The target is the small subunit of a P27 family phage terminase from Negativicutes, or possibly one domain of it.

Target sequence: MTKKEQARTALKQQYVDDLTPLLDTTTDAQRKCVLRILIDKIAYLTVYLEELQKDTLKTGVVVKYDNGGGQTGLRIHPAAQVYTQYSKTLNAALKQLQSFLPADTSTPDALTDFLGTHTVTKKK

Starting binder, a 70-residue minibinder with two helices: SKKAKKALEAILRIIRNQFAFLKKILKELKKEADDDEEDKELIDEKIDALDKLEDEMTDELIKKLKKLDK

Backbone model:
Amino acid sequence: MTKKEQARTALKQQYVDDLTPLLDTTTDAQRKCVLRILIDKIAYLTVYLEELQKDTLKTGVVVKYDNGGGQTGLRIHPAAQVYTQYSKTLNAALKQLQSFLPADTSTPDALTDFLGTHTVTKKK
Amino acid sequence: SKKAKKALEAILRIIRNQFAFLKKILKELKKEADDDEEDKELIDEKIDALDKLEDEMTDELIKKLKKLDK
Repeated sequence: MTKKEQARTALKQQYVDDLTPLLDTTTDAQRKCVLRILIDKIAYLTVYLEELQKDTLKTGVVVKYDNGGGQTGLRIHPAAQVYTQYSKTLNAALKQLQSFLPADTSTPDALTDFLGTHTVTKKK
Repeated sequence: SKKAKKALEAILRIIRNQFAFLKKILKELKKEADDDEEDKELIDEKIDALDKLEDEMTDELIKKLKKLDK
């Protein structure tokens, strides 16, 4: 394994370790399995996006190009383009991960807890 | 509970770091828009949309973190 691959794997593992305590929010084996998959995906994408950010910052977000005919222009760095595409994927995974967290206290949650234990869920 | 707090803080950092760079990309493009005010206004609208989405993604995490601090 190359030095670069070793550093990437270690950073990904650090993110996995940071997020793994979220598995303790449930005792359901299937939810744990989904959470493990989401944690791994989020860790991978976060590392990938950090590498794209580093590549972009080496030369700048806007780079020069030459079409070979003496015409030059500016365009967004390719790594920044890929960054914007995969940030959408990371956001979706983060939203899905958050939907697995226990509901917090709120006015609807307090009412739901009361109704869920005594009255409303029995209707249908 | 300390481990749960660290996990939520990690999620919050991931979100904030991502949106900060997305906004940096747009701000650099705005600099290159020079005298095209229509492009600058479009870029500002996209920055505002990113701020709104960032808030939507972080509001519940911040509430959960405040509860863990008591």

The site is mostly helical, running from the target's Leu19 and Leu22 past Tyr83 to a strand bearing Val62, with Asn91 to Leu101 alongside. All structures and effects here are computed predictions of the interface, not measurements. Each design is compared with the parent, the best so far. Edited residues are always the binder's, and the residues they touch are the target's.

Would you be able to tell me whether p.Lys3Phe, p.Phe21Gln, p.Glu28Met and p.Lys64Phe damage the interface? Lys3 touches Pro21, Glu28 touches Val61, Lys64 touches Leu101, and Phe21 sits against Gln53, Thr56, Leu57 and Tyr83.

Yes, binding likely suffers badly. No reliable placement emerges, so losing the well-surrounded ring at 21 is only a suspect.

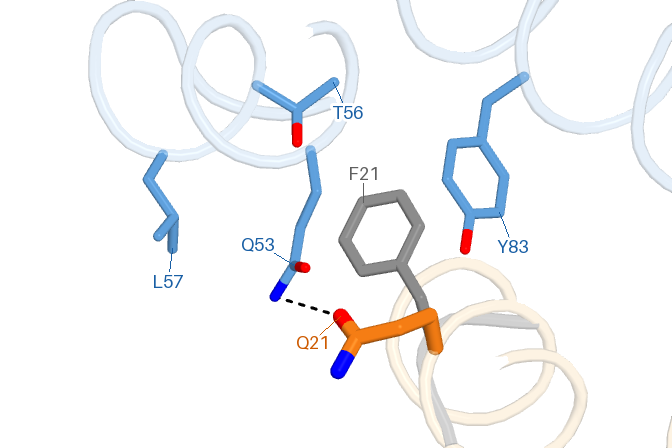
Here p.Phe21Gln is shown beside the target's Gln53, Thr56, Leu57 and Tyr83, with the old side chain gray, the new orange and target residues blue. Dashes in these pictures mark polar contacts in a single prediction; the text counts only contacts that most of the models share.

Can you explain briefly how p.Gln18Thr, p.Glu37Asp, p.Met57Leu and p.Lys67Val change binding? Gln18 meets Tyr83 and Ser87 and hydrogen-bonds to Asn91, while Met57 lies on Asn91, Leu94 and Lys95. Lys67 grazes Thr105, and Glu37 has no lasting partner.

They leave predicted binding about as is, and the parent stays. Thr18 keeps only Tyr83, Leu57 gives up Leu94, and Val67 reaches Asp104. The hydrogen bond from 18 seems dispensable.

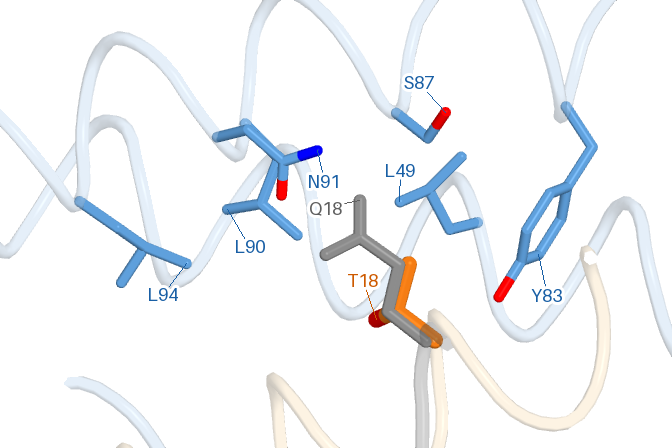
This shows p.Gln18Thr near the target's Tyr83, Ser87 and Asn91.

Weaker or stronger: the binder with p.Ala7Lys, p.Ile14Leu and p.Ile15Val? Ala7 rests on Leu22, Ile14 on Tyr15 and Thr46, and Ile15 brushes Leu94 and Gln98.

Much weaker, by prediction, with no trustworthy pose. A long, charged lysine may not fit where alanine meets leucine, though either other edit could contribute.

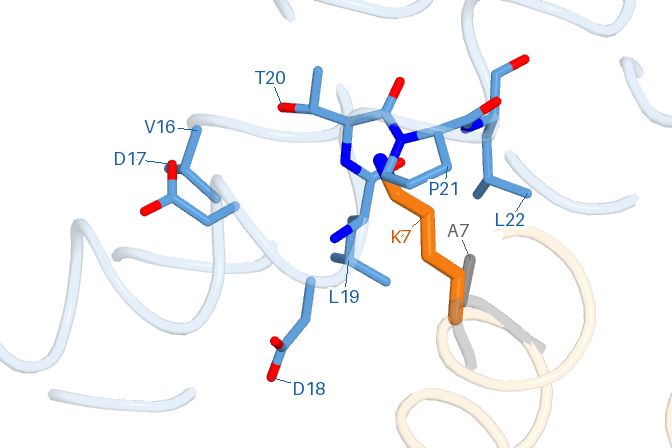
An overlay shows p.Ala7Lys near the target's Leu19, Pro21 and Leu22.

Do p.Ile14Asp, p.Glu60Asp and p.Lys64Ile harm the interface? Ile14 covers Tyr15 and Thr46, Lys64 meets Leu101, and Glu60 has no regular contact.

Yes, predicted binding falls sharply, and the binder sits differently. Asp60 hydrogen-bonds to Asn91 and Ile64 finds Leu94, Leu97, Gln98 and Leu101, but Asp14 lands near Glu50. Swapping hydrophobic packing for repulsion plausibly outweighs those gains.

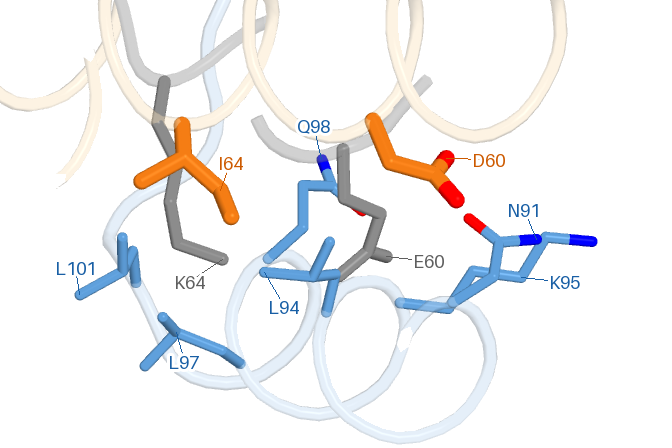
An overlay shows p.Lys64Ile and p.Glu60Asp along the target's Asn91, Lys95, Leu97 and Leu101.

How do p.Ile11Val, p.Arg13Ser, p.Gln18Thr and p.Lys67Ala change binding? Ile11 nestles against Leu19 and Leu97, and Gln18 against Tyr83, Ser87 and Asn91. Arg13 skims Asp18, and Lys67 skims Thr105.

Modelled binding hardly moves, so the parent stays. Val11 touches its leucines only lightly, Thr18 holds just Tyr83, and Ser13 and Ala67 have no stable partners. Valine may pass because it remains branched and hydrophobic.

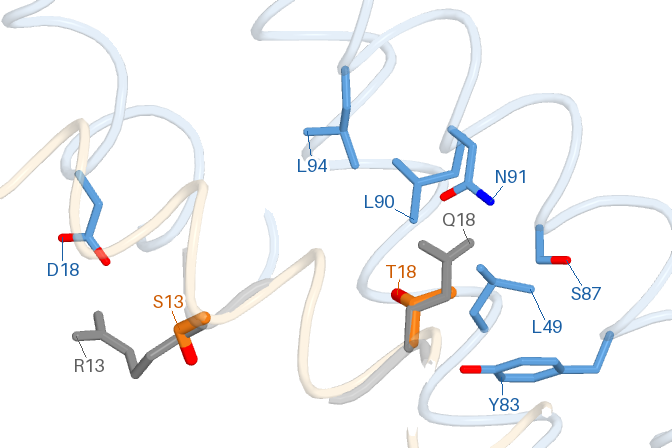
This shows p.Gln18Thr and p.Arg13Ser with the target's Asp18, Tyr83 and Asn91.

Weaker or stronger with p.Ala10Arg, p.Arg13Lys, p.Leu29Tyr and p.Leu61Met? The old contacts are all glancing: Ala10 with Asp18 and Leu19, Arg13 with Asp18, Leu29 with Val62 and Ile76, and Leu61 with Gln98 and Leu101.

Neither, the prediction says, and the parent stays. Arg10 forms a salt bridge with Asp18, Tyr29 settles on Val62 and Ile76, and Met61 on Gln98. The contacts do not explain the lack of gain.

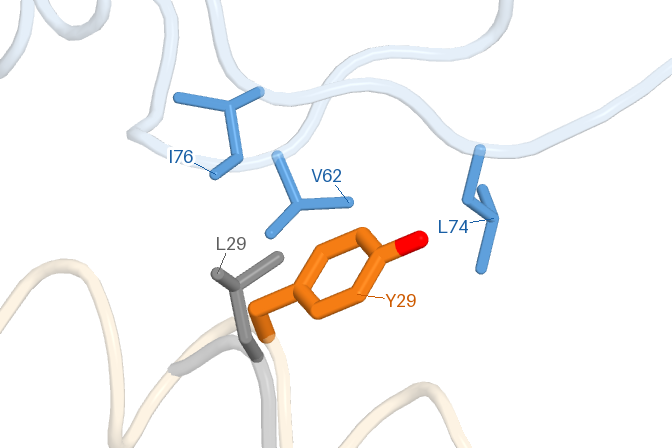
This shows p.Leu29Tyr beside the target's Val62, Leu74 and Ile76.

Could you tell me whether p.Ala10Lys, p.Lys24Tyr and p.Leu53Glu damage the interface? Ala10 brushes Asp18 and Leu19, Lys24 leans on Leu57, and Leu53 grazes Asn91 and Lys95.

No, they likely benefit binding, and all three pass into the new parent. Lys10 lies along Tyr15 and Leu19 and pairs with Asp18, Tyr24 spans Leu57 and Val61, and Glu53 pairs with Lys95. Matched charges and a ring on hydrophobic surface may all help, although arginine's similar bridge brought no net gain.

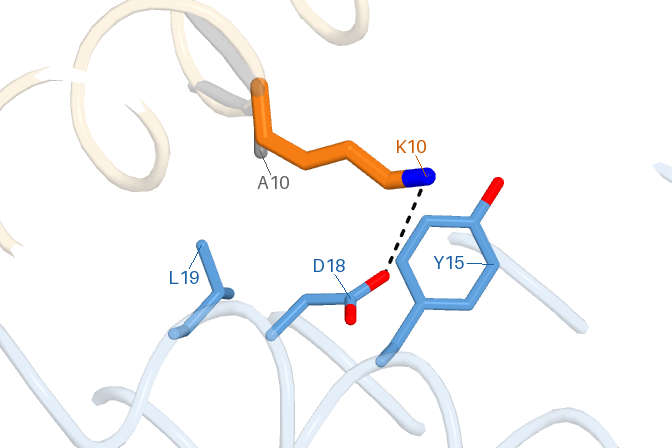
This shows p.Ala10Lys with the target's Tyr15, Asp18 and Leu19.

What do p.Glu32Arg, p.Glu53Asp and p.Glu60Asp do to binding? Glu32 touches Val62, Glu53 bridges to Lys95, and Glu60 just reaches Gln98.

They leave it much the same in the model, and are not kept. Arg32 still touches Val62, while both shorter aspartates lose contact. The bridge to Lys95 therefore looks optional.

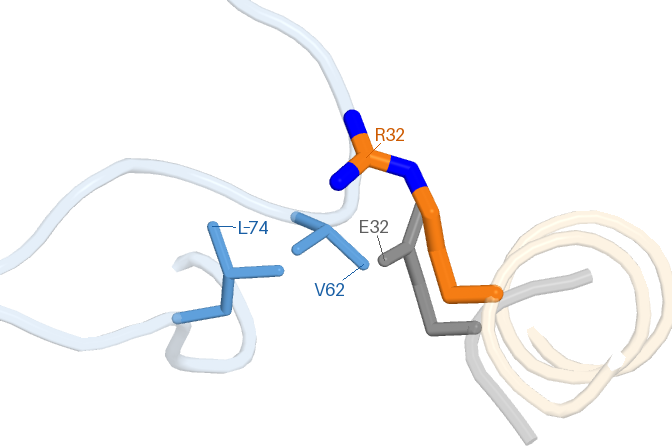
This shows p.Glu32Arg beside the target's Val62 and Leu74.

Weaker or stronger: the binder with p.Lys10Glu, p.Ile11Gln, p.Tyr24Glu and p.Met57Lys? Lys10 pairs with Asp18, Ile11 contacts Leu19, Leu94 and Leu97, Tyr24 covers Leu57 and Val61, and Met57 spans Asn91, Leu94 and Lys95.

Far weaker, as computed. Glu10 faces the like charge of Asp18, Gln11 loses Leu19, Glu24 scarcely reaches Leu57, and Lys57 retains only Asn91. Repulsion and polar groups on greasy surfaces probably add up.

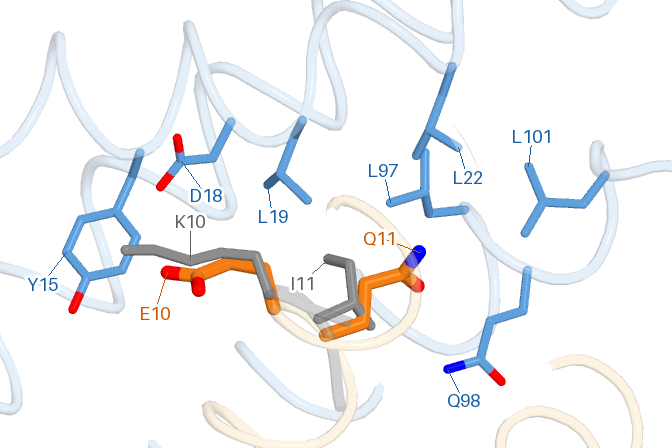
This shows p.Ile11Gln and p.Lys10Glu near the target's Asp18, Leu19 and Leu97.

Do p.Ile14Ser, p.Tyr24Phe and p.Glu60Asp damage the interface? Ile14 rests on Tyr15 and Thr46, Tyr24 on Leu57 and Val61, and Glu60 brushes Gln98.

Yes, binding likely suffers. Phe24 keeps both partners and Asp60 hydrogen-bonds to Gln98, but Ser14 only grazes Thr46. The small, polar serine is the likeliest cause, leaving Tyr15 without that cover.

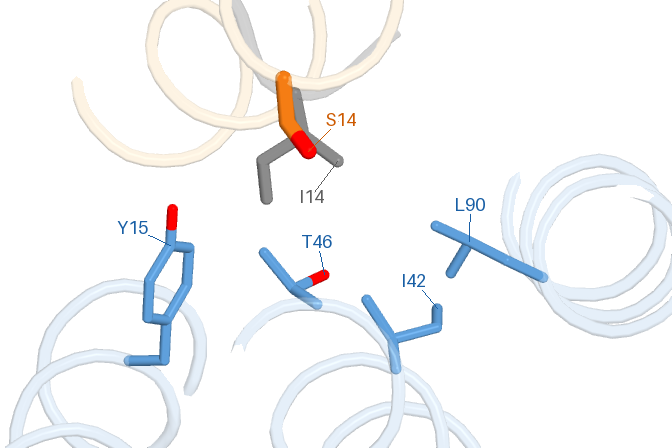
This shows p.Ile14Ser with the target's Tyr15, Ile42, Thr46 and Leu90.

How do p.Phe19Asn, p.Phe21Glu and p.Leu29Ile change binding? Phe19 lies on Asn91, Phe21 among Gln53, Thr56, Leu57 and Tyr83, and Leu29 on Val61 and Ile76.

They severely erode predicted binding. Asn19 loses contact and Ile29 keeps only Ile76. Glu21 hydrogen-bonds to Gln53 and still meets Tyr83, but leaves Thr56 and Leu57. One hydrogen bond seems poor compensation for two aromatic rings.

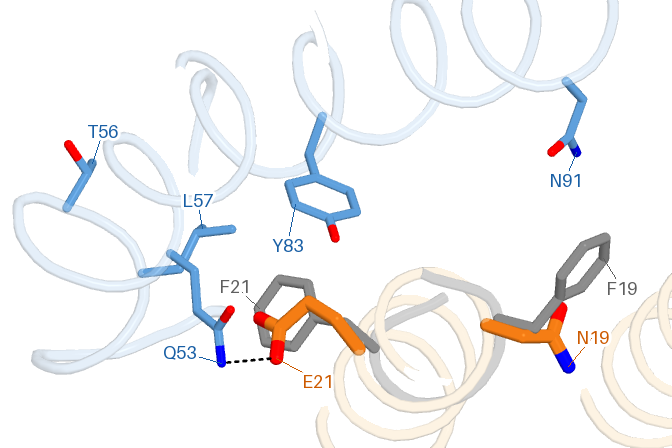
This shows p.Phe21Glu and p.Phe19Asn with the target's Gln53, Leu57, Tyr83 and Asn91.

Weaker or stronger with p.Leu8Glu, p.Ile14Met and p.Met57Glu? Leu8 touches Leu22, Ile14 touches Tyr15 and Thr46, and Met57 touches Asn91, Leu94 and Lys95.

Weaker, by prediction. Glu8 shifts to Leu101 and Met14 loses Thr46. Glu57 bridges to Lys95 but abandons Asn91 and Leu94, and the binder's Glu53 loses its own bridge. Hydrophobic packing is apparently spent merely to move a charge pair.

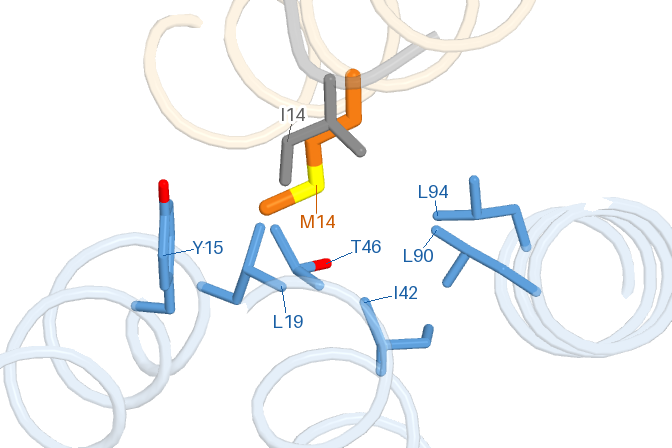
This shows p.Ile14Met near the target's Tyr15, Leu19 and Thr46.

Can you tell whether p.Ala7Ile, p.Phe19Ser, p.Ile25Phe and p.Leu68Gln hurt the interface? Ala7 meets Leu22, Phe19 meets Asn91, Leu68 meets Thr105, and Ile25 fits against Val61, Ala80 and Tyr83.

Yes, binding likely suffers greatly. Ile7 adds Pro21, Ser19 loses contact, Phe25 trades Tyr83 for Ile76, and Gln68 skims Pro102. The binder's Lys3, Leu8 and Lys10 also shed contacts, suggesting that added bulk unseats the first helix.

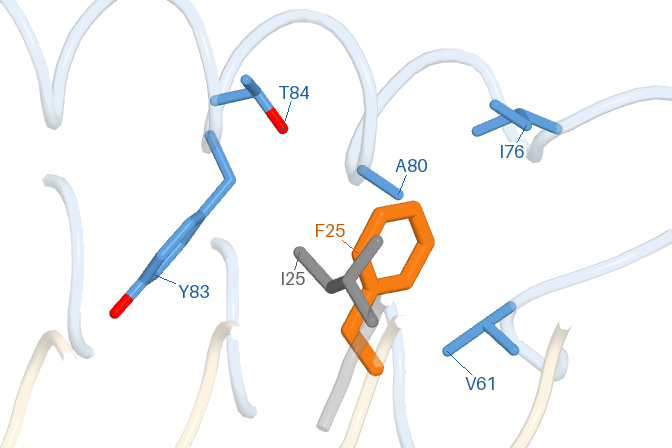
This shows p.Ile25Phe among the target's Val61, Ile76, Ala80 and Tyr83.

How do p.Asn17Arg, p.Leu29Lys, p.Leu61Ala and p.Lys67Ile change binding? Asn17 grazes Tyr83, Leu29 lies on Val61 and Ile76, Leu61 on Gln98, and Lys67 on Asp104.

They boost predicted binding, and all four enter the new parent. Arg17 forms a salt bridge with Glu50, Lys29 keeps Ile76, Ala61 has a backbone hydrogen bond with Gln98, and Ile67 settles on Pro102 and Ala103. The charge pair and the nonpolar fit against that loop are plausible sources, though neither is tested alone.

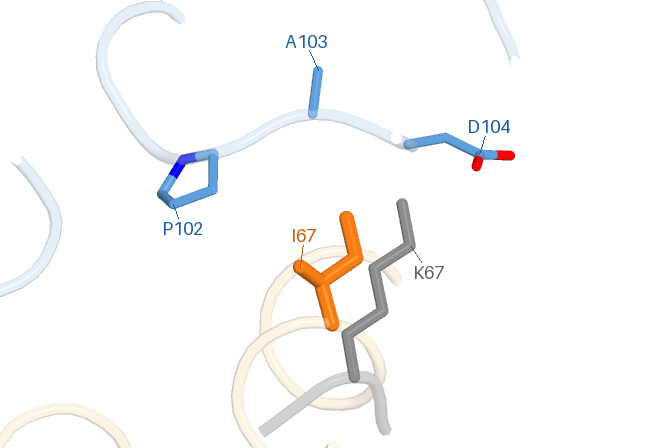
This shows p.Lys67Ile beside the target's Pro102, Ala103 and Asp104.

Weaker or stronger: the binder with p.Ile11Met, p.Glu28Arg, p.Glu60Leu and p.Leu68Ala? Ile11 sits among Leu19, Leu94 and Leu97, Glu28 on Val61, and Glu60 on Gln98, while Leu68 brushes Thr25 and Pro102.

Weaker, in the model. Met11 leaves all three leucines for Gln98, Arg28 keeps Val61, and Leu60 and Ala68 make only faint contact. The binder's Lys64 and Ile67 also let go of Pro102. A flexible, unbranched methionine may fill the leucine cluster poorly.

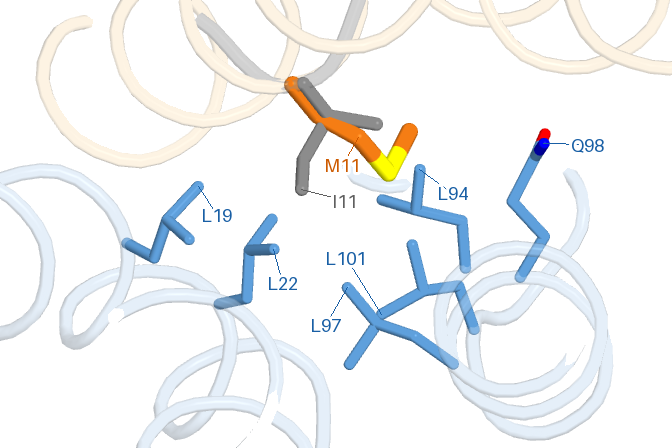
This shows p.Ile11Met near the target's Leu19, Leu94, Leu97 and Gln98.

Would you say p.Ile25Tyr, p.Lys29Tyr and p.Glu32Gln damage the interface? Ile25 contacts Val61, Ala80 and Tyr83, Lys29 contacts Ile76, and Glu32 contacts Val62 and Leu74.

Yes, binding likely suffers. Tyr25 exchanges Tyr83 for Ile76, Tyr29 moves to Val62, and Gln32 loosens its hold. Tyrosine at 29 was tolerated earlier, so suspicion falls on a ring being too bulky at 25.

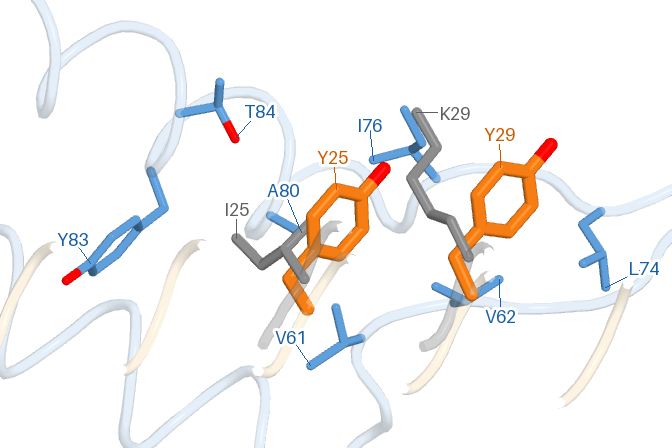
This shows p.Ile25Tyr and p.Lys29Tyr with the target's Val62, Ile76, Ala80 and Tyr83.

The best design overall, with a confidently predicted interface, carries p.Ala10Lys, p.Asn17Arg, p.Lys24Tyr, p.Leu29Lys, p.Leu53Glu, p.Leu61Ala and p.Lys67Ile.

Its sequence: SKKAKKALEKILRIIRRQFAFLKYILKEKKKEADDDEEDKELIDEKIDALDKEEDEMTDEAIKKLKILDK

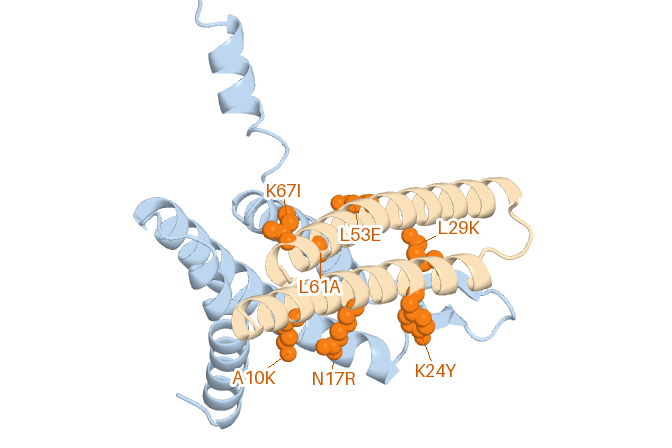
The final complex has the target pale blue, the binder pale orange and the changed side chains as orange spheres.

So what does this target want? With edits always grouped, each assignment is an inference, but the predictions favor a closely fitted, hydrophobic first helix. That means alanine at 7, a branched residue at 11 for the target's leucines, isoleucine at 14 and 25, and phenylalanine at 19 and 21. The second helix does best with methionine or leucine at 57.

Around this core, the predictions favor positive residues at 10 and 17, facing the target's Asp18 and Glu50, a ring at 24, and a nonpolar side chain at 67. The binder's positions 13, 18, 32 and 53 look more forgiving. What the predictions disfavor is acid at 10 or 14, extra bulk at 7 or 25, and polar replacements in the core, even those that gain a hydrogen bond or salt bridge.